# Fitting a minibinder to Solirubrobacter Hsp15

The surface in question on heat shock protein Hsp15 from Solirubrobacter runs from an arginine- and lysine-rich patch near the N-terminus, across a short stretch of strand and loop, to the C-terminal helices and tail. The binder has 70 residues, arranged as four strands and two helices. All structures and binding effects described here are predictions, and none has been measured.

Target sequence: MDTAAVRIDKWLWAARLVKTRALAVDAIRGGRVKVNGAPAKPSKDVKPGDEIEFSQGVIRITARINGTAERRLPASAAVQLYTETEESRTQREQRIEEMRMTRPQGVDRNARPTKRDRRQFDKLRGRDDY

Starting binder: GVDYYLFDDGYADLAIYSEKAANKVIAYLNEKGLPFSIKLEKDSDGEPITSIKVLIKDVMPYIEEIEEIQ

Predicted complex (target, then binder):
């Protein structure tokens, strides 16, 4: 199980690199995932020692797999499934910091949910969770 | 916690399992005057999840505080 190979689409989801397995499949089919330098199919098996490259929007991660899992892990455990390369981490952190700093202070945003919109969301949440 | 995912269409998706944490994030976004939308859905394991869609440029200045909300 954990030493056995796991599908890359499940692994990405288990490691919290994607929100859902369906999004993992979309990323793989869209050519945003490489395993050991080669494009992957969703069913491609991965194991400890494999290298992945993963892109989602403006975030790009290159990492070595440390372990596998069959289910989505809590965040603290999920980050232990891989070691991001120093270059990848530095570039990702710099891009995130740039996104934090590109928004001018004092920008007015008039469009936000009202108290009525919030009440509708609470009702919808309660009913849709049945 | 609050996970976030950044997409090519310029939007972030905040994925929140705790209803209490989701309500706090909503209050936080309202306090900052940031537009967002909410969808109640389930993850691949069937666990209930609150998804909040918000512009990357709007949320990124506050993302560290949002990640710590519980």
């Amino acid at each position: 199980m954990d030493t056995a190979a796991v599908r890359i689409d499940k692994w990405l989801w288990a490691a919290r690199l994607v929100k859902t397995r369906a999004l993992a499949v979309d990323a793989i089919r869209g050519g945003r995932v490489k395993v050991n330098g080669a494009p992957a199919k969703p069913s491609k098996d991965v194991k400890p020692g494999d290298e992945i490259e993963f892109s989602q929007g403006v975030i790009r991660i290159t990492a070595r797999i440390n372990g596998t899992a069959e289910r989505r892990l809590p965040a603290s455990a999920a980050v232990q499934l891989y070691t991001e390369t120093e270059e990848s981490r530095t570039q990702r952190e710099q891009r995130i910091e740039e996104m934090r700093m590109t928004r001018p202070q004092g920008v007015d945003r008039n469009a936000r949910p009202t108290k009525r919109d919030r009440r509708q969301f609470d009702k919808l949440r309660g009913r849709d969770d049945y | 916690g609050v996970d976030y995912y950044l997409f090519d269409d310029g939007y972030a998706d905040l994925a929140i399992y705790s209803e209490k944490a989701a309500n706090k994030v909503i209050a936080y976004l309202n306090e900052k005057g940031l537009p967002f939308s909410i969808k109640l859905e389930k993850d691949s394991d069937g666990e209930p999840i609150t998804s909040i869609k918000v512009l990357i440029k709007d949320v990124m200045p506050y993302i560290e505080e949002i990640e710590e909300i519980q």

Each variant is built on the template, meaning the best design so far, and compared with it. Changes are always in the binder. The first template is the starting design, which the calculation cannot place reliably on the target.

## The binder's sheet and its surroundings

L6M/E41R, in strands 1 and 3, is disfavored by the calculation. It exchanges a branched hydrophobic side chain for a flexible one and reverses a charge. Neither design has a dependable pose, so contacts cannot explain the difference.

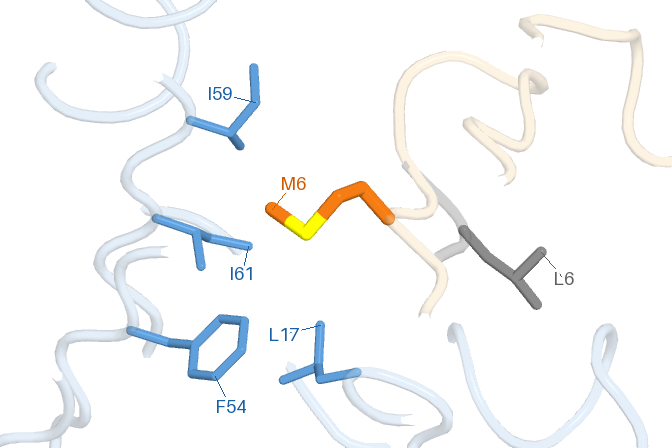
L6M is shown with the old side chain in gray, the new one in orange, and target L17, F54, I59 and I61 in blue. Here and below, any dashes link polar atoms that lie close in one sampled model; the description keeps to bonds found in a majority of the models.

With I38V/K57S, predicted affinity is lower. Strand 3 loses a methylene group and helix 2 a positive charge, and the binder's position remains uncertain.

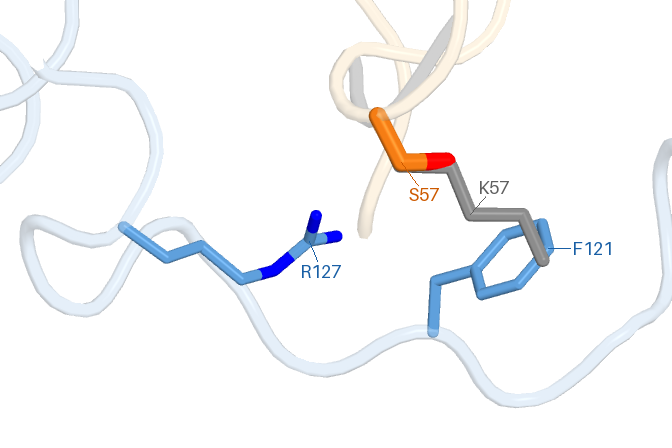
K57S is shown with target F121 and R127.

Y5H/F36M is also disfavored. It replaces aromatic residues in strand 1 and a loop, again without yielding an interface clear enough to interpret.

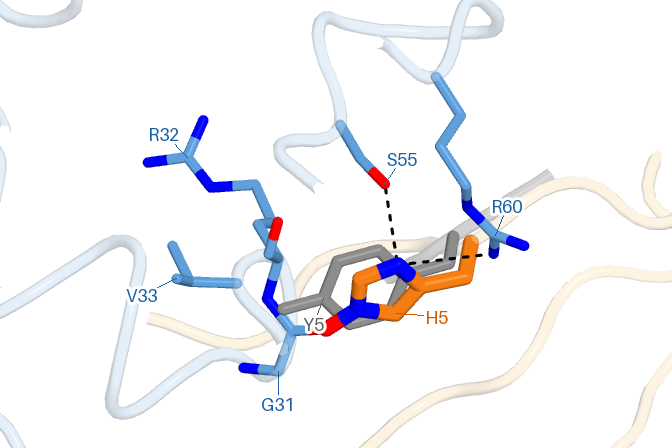
Y5H appears with target G31, R32, V33, S55 and R60.

N30E/D58E puts a glutamate in each helix and lowers predicted affinity. Added negative charge might seem suited to a basic target, but this variant finds no settled pose either. The starting design remains the template.

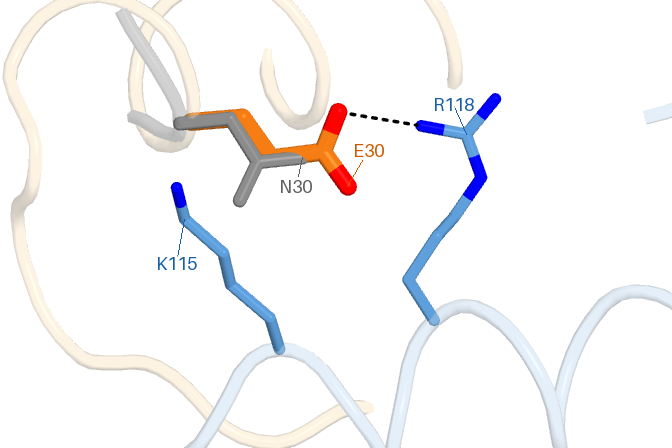
N30E is drawn with target K115 and R118.

Y17D/D45E, a pair of loop changes, is strongly favored by the calculation. The binder now takes a defined position, in which its D17 forms a salt bridge with target R16 and its E45 lies against target W13 and R71. Carboxylates suit this basic patch, and glutamate's extra methylene may help it reach the tryptophan ring. The two contributions cannot be separated, and both changes enter the template.

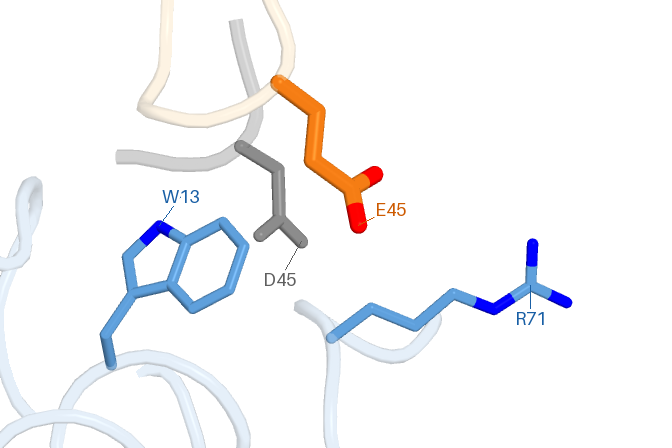
D45E is shown with target W13 and R71.

## Strand 1, helix 2 and the binder's loops

For Y5F/I56F, predicted affinity is much lower. In the template, binder Y5 rests along target L17, V18 and K19 and hydrogen-bonds to target R72 and the backbone of R16, while binder I56 meets target M99. The variant has no reliable pose. Phenylalanine keeps the ring at position 5 but lacks the hydroxyl, a plausible cost, although the added bulk at 56 could also be responsible.

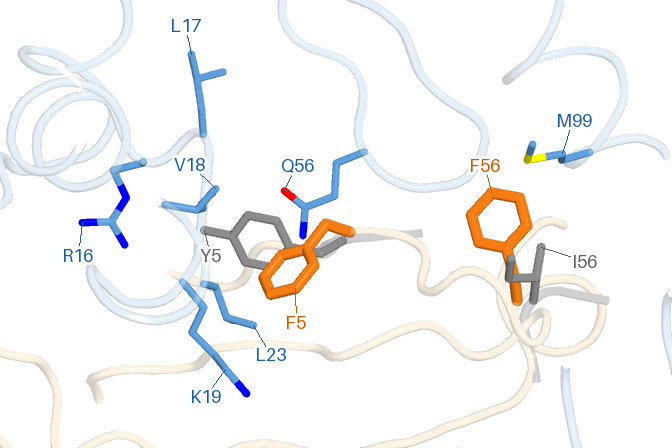
Y5F and I56F appear with target R16, L17, V18, K19, Q56 and M99.

The calculation favors F36H/E64K. Loop position 36 has no lasting contact with the target before or after. In helix 2, E64 only grazes target R100, whereas K64 lies against it despite their shared positive charge, so simple electrostatics does not explain the result. The binder also shifts, bringing its K53 against target F121, and the added packing may outweigh the repulsion. Both changes are carried forward.

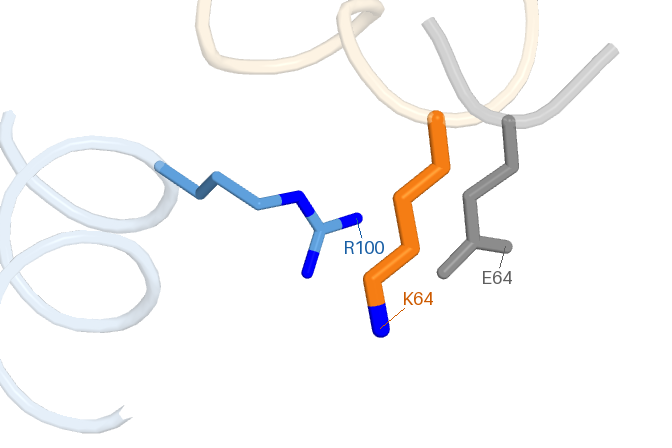
E64K is drawn with target R100.

D9L/I49L is strongly disfavored. Binder D9, in a loop, touches target F121 in the template, and I49 in strand 4 sits against target K19. Leucine might look a better partner for phenylalanine than aspartate does, yet the defined pose is lost. The loop may need a polar residue, or the strand may prefer a beta-branched one.

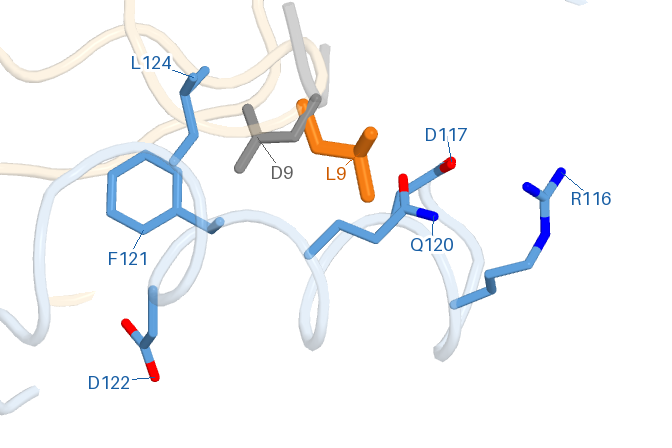
D9L is shown with target R116, D117, Q120, F121 and L124.

Y5F/D8A gives a far lower predicted affinity. Binder Y5 has the same hydrogen bonds as before and now also touches target Q56, while binder D8 rests on target G57. The variant cannot be placed with confidence. Seeing this with two different companions to Y5F points to the hydroxyl, though neither variant isolates it.

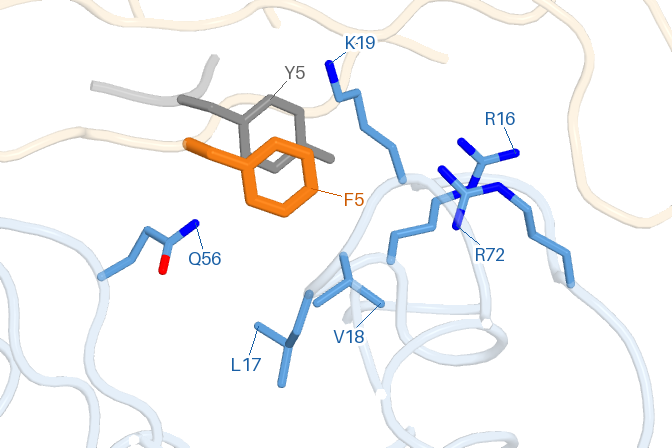
Y5F appears with target R16, L17, V18, K19, Q56 and R72.

With S37Y/M60Y, predicted affinity falls sharply. In strand 3, S37 only brushes target Y130, and the new tyrosine reaches target R125. In helix 2, M60 lies on target M99 and R100, whereas Y60 meets target I96 and R100. The binder shifts, and its K64 no longer holds its charge near target R100, but that relief does not compensate. Flexible methionine may fit this target helix better than a rigid ring.

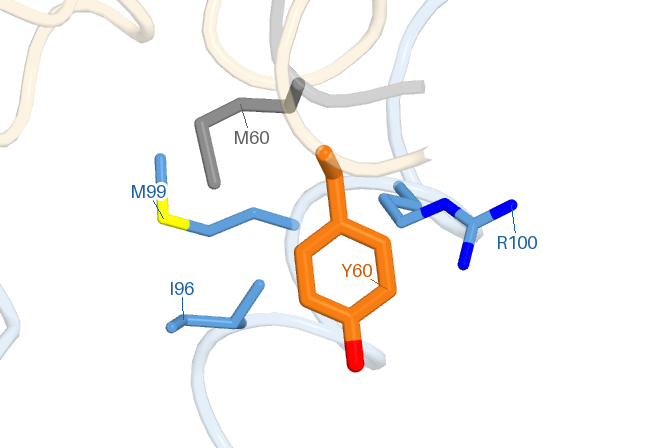
M60Y is drawn with target I96, M99 and R100.

## From target W13 across to the C-terminal helix

S44G/L55I is disfavored by the calculation. Binder S44 sits in a loop against target W13, and glycine keeps little of that contact. In strand 4, I55 gains a contact with target F121 where L55 had no steady partner, and the pose moves. A looser loop with less to offer the tryptophan may cost more than the new contact returns.

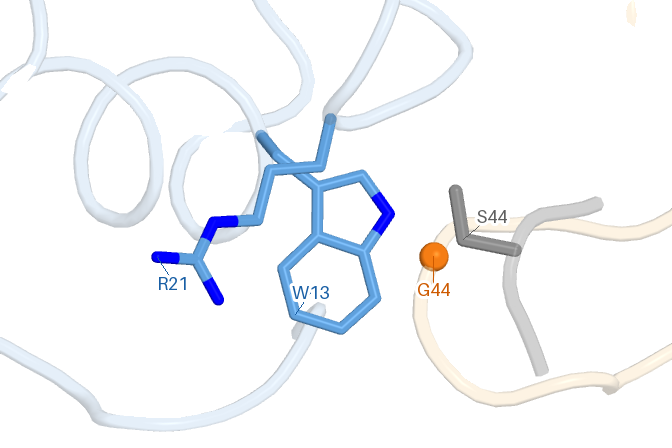
S44G is shown with target W13 and R21.

A12E/D13A, at neighboring positions in strand 2, lowers predicted affinity greatly. In the template, binder A12 scarcely reaches target F121, while D13 forms a salt bridge with target K19 and touches target R125. The variant has no dependable pose. Adjacent side chains in a strand generally point in opposite directions, so a carboxylate moved by one position probably cannot serve the same lysine.

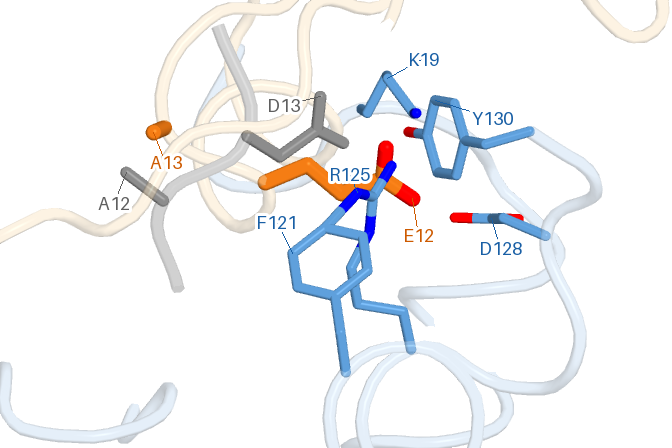
A12E and D13A appear with target K19, F121, R125, D128 and Y130.

The calculation strongly disfavors L6N/A15G. Binder L6 occupies a hydrophobic patch formed by target V58, I59 and M99, and binder A15 lies against target K19. Asparagine brings a polar amide to that patch, while glycine removes a methyl group and tends to weaken a strand. Either could explain why the binder loses its defined position.

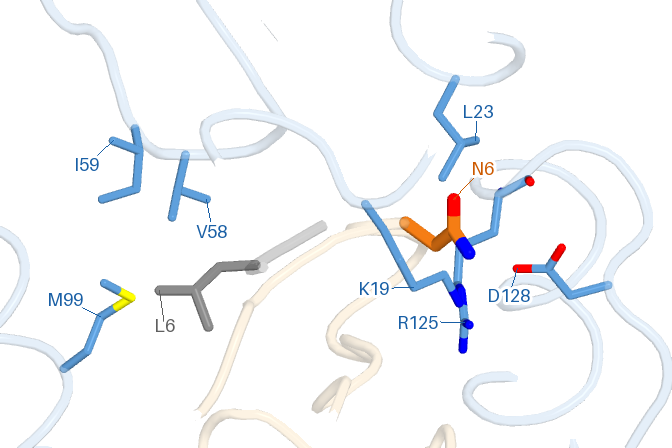
L6N is drawn with target residues including K19, V58, I59 and M99.

For F7N/Y11L, predicted affinity is higher. F7 in strand 1 contacts target Q56, L124 and R125, whereas N7 only skims target Q56, G57 and V58. Y11 in strand 2 contacts target D117, R118 and F121, whereas L11 settles on target L124.

The binder shifts as well. Its L55 now meets target Q120 and its K57 forms a salt bridge with target D117, while its K53 leaves target F121. Removing the two rings may let the binder seat better as a whole, even though the replacements touch less. This variant becomes the template.

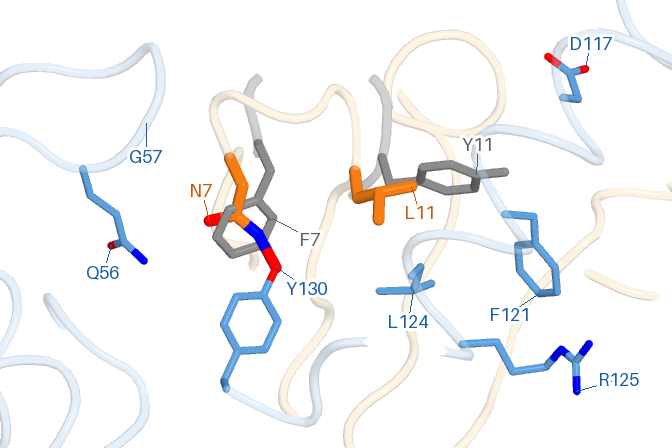
F7N and Y11L are shown with target Q56, G57, D117, F121, L124 and R125.

D9T/S44L is strongly disfavored. Binder D9 now lies near the like charge of target D128, and threonine removes that repulsion while barely reaching target L124, R127 and D128. Binder S44 touches target W13 and hydrogen-bonds to the backbone of target R21; leucine contacts both but loses the bond. Binder E45 gains a salt bridge with target R71, while binder I49 comes off target K19. The lost hydrogen bond and packing may matter more than the improved charge pairing.

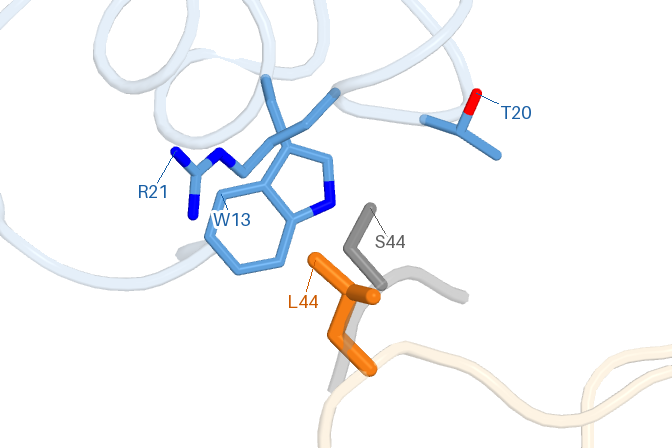
S44L appears with target W13, T20 and R21.

## The face of the sheet and its edges

E45Q/K53E brings predicted affinity far down. In the template, binder E45 rests on target W13 and binder K53 on target Y130, and the variant has no clear pose. Glutamate at 53 would face a target tail that includes D128 and D129, and glutamine at 45 removes a negative charge beside the basic patch. Both could worsen the electrostatic match.

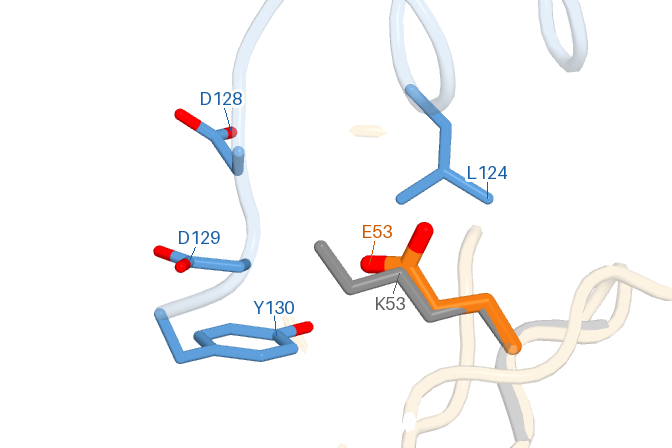
K53E is drawn with target L124, D128, D129 and Y130.

Y5D/E41W is heavily disfavored by the calculation. Aspartate lacks the ring and reach with which binder Y5 covers target L17, V18, K19 and Q56, and tryptophan cannot replace the salt bridge from binder E41 to target K19. No reliable pose remains. Negative charge alone seems a poor substitute for the tyrosine, though the change at 41 confounds that reading.

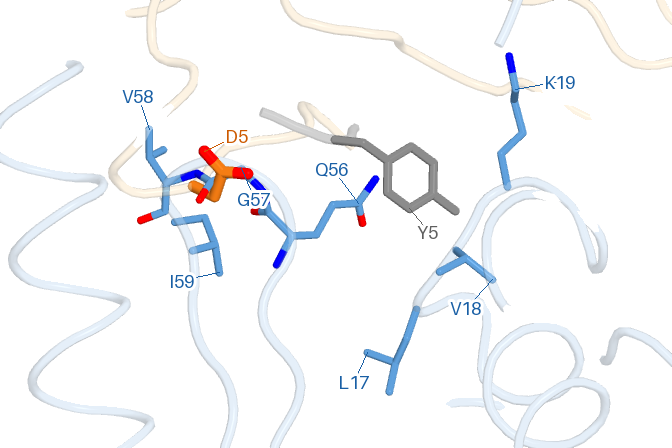
Y5D is shown with target L17, V18, K19 and Q56 through I59.

With L6R/M60F, predicted affinity is again much lower. Binder L6 sits on target V58, I59 and M99, and its backbone hydrogen-bonds to that of V58, while binder M60 covers target M99 and R100. The variant's placement is uncertain. Arginine would put a charge in a hydrophobic site, and phenylalanine, like the earlier tyrosine, may be too rigid at 60.

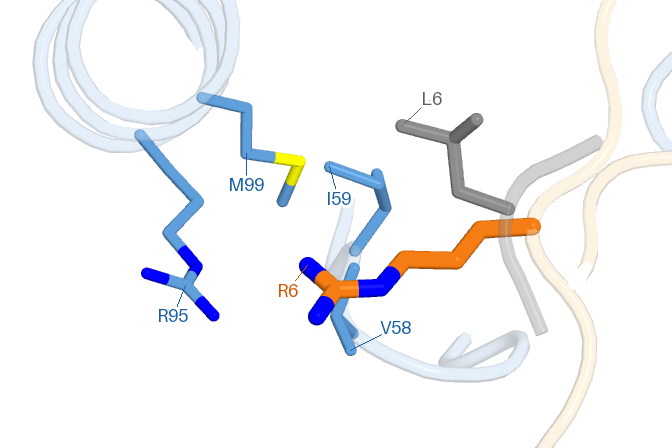
L6R appears with target V58, I59, R95 and M99.

S37E/S44F is disfavored. Binder S37 lightly touches target F121 and L124, whereas E37 lies against target F121 and R125. F44 spreads over target K10, W13 and R21, and binder D58 gains a contact with target D117. As with leucine at 44, however, the hydrogen bond to the target R21 backbone disappears and binder I49 leaves target K19. The extra packing apparently does not make up for this, and the template stands.

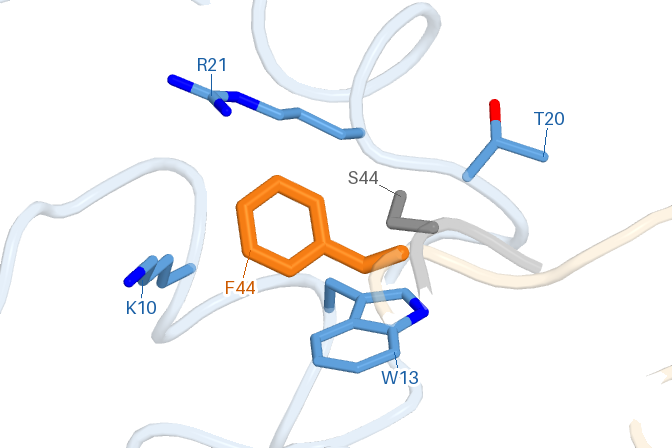
S44F is drawn with target K10, W13, T20 and R21.

## The whole interface

The best design overall carries F7N/Y11L/Y17D/F36H/D45E/E64K. Its predicted affinity is far higher than that of the starting design, and its interface is modelled with confidence.

Final binder: GVDYYLNDDGLADLAIDSEKAANKVIAYLNEKGLPHSIKLEKDSEGEPITSIKVLIKDVMPYIKEIEEIQ

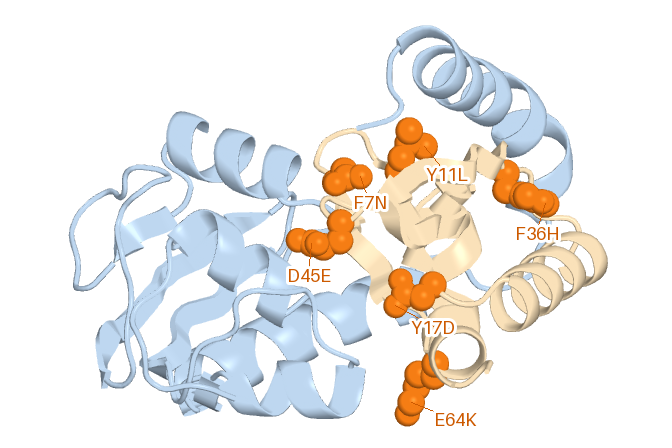
The final complex is shown with the target in pale blue, the binder in pale orange and the side chains that differ from the start as orange spheres.

Because the changes come in pairs, preferences at single positions are inferences. Against the target's basic patch, the predictions favor well-placed carboxylates. Binder D3 pairs with target R16 and R72, binder D17 with target R16, and binder D13 and E41 with target K19. That lysine is further surrounded by binder A15, I49 and S51. Alongside them, the calculation prefers tyrosine at binder position 5, which offers both a ring and a hydroxyl, and a small polar serine at 44 with glutamate at 45 against target W13.

In the middle of the site, the predictions favor aliphatic side chains: leucine at binder position 6 for target V58, I59 and M99, and methionine at 60 for target M99 and R100. Binder K64 is accommodated beside target R100 despite its charge. Toward the target's C-terminus, the favored arrangement has asparagine and leucine in place of rings at binder positions 7 and 11, L55 against target Q120, and lysines at 57 and 53 facing target D117 and Y130, respectively.

The predictions argue against removing the hydroxyl at binder position 5, putting polar or charged residues at 6, and introducing rings at 60. They also disfavor glycine or bulky hydrophobic residues at 44 and the loss of either acidic partner of target K19. On this surface, a larger side chain that touches more of the target is often a poor trade when it displaces a hydrogen bond or disturbs existing packing.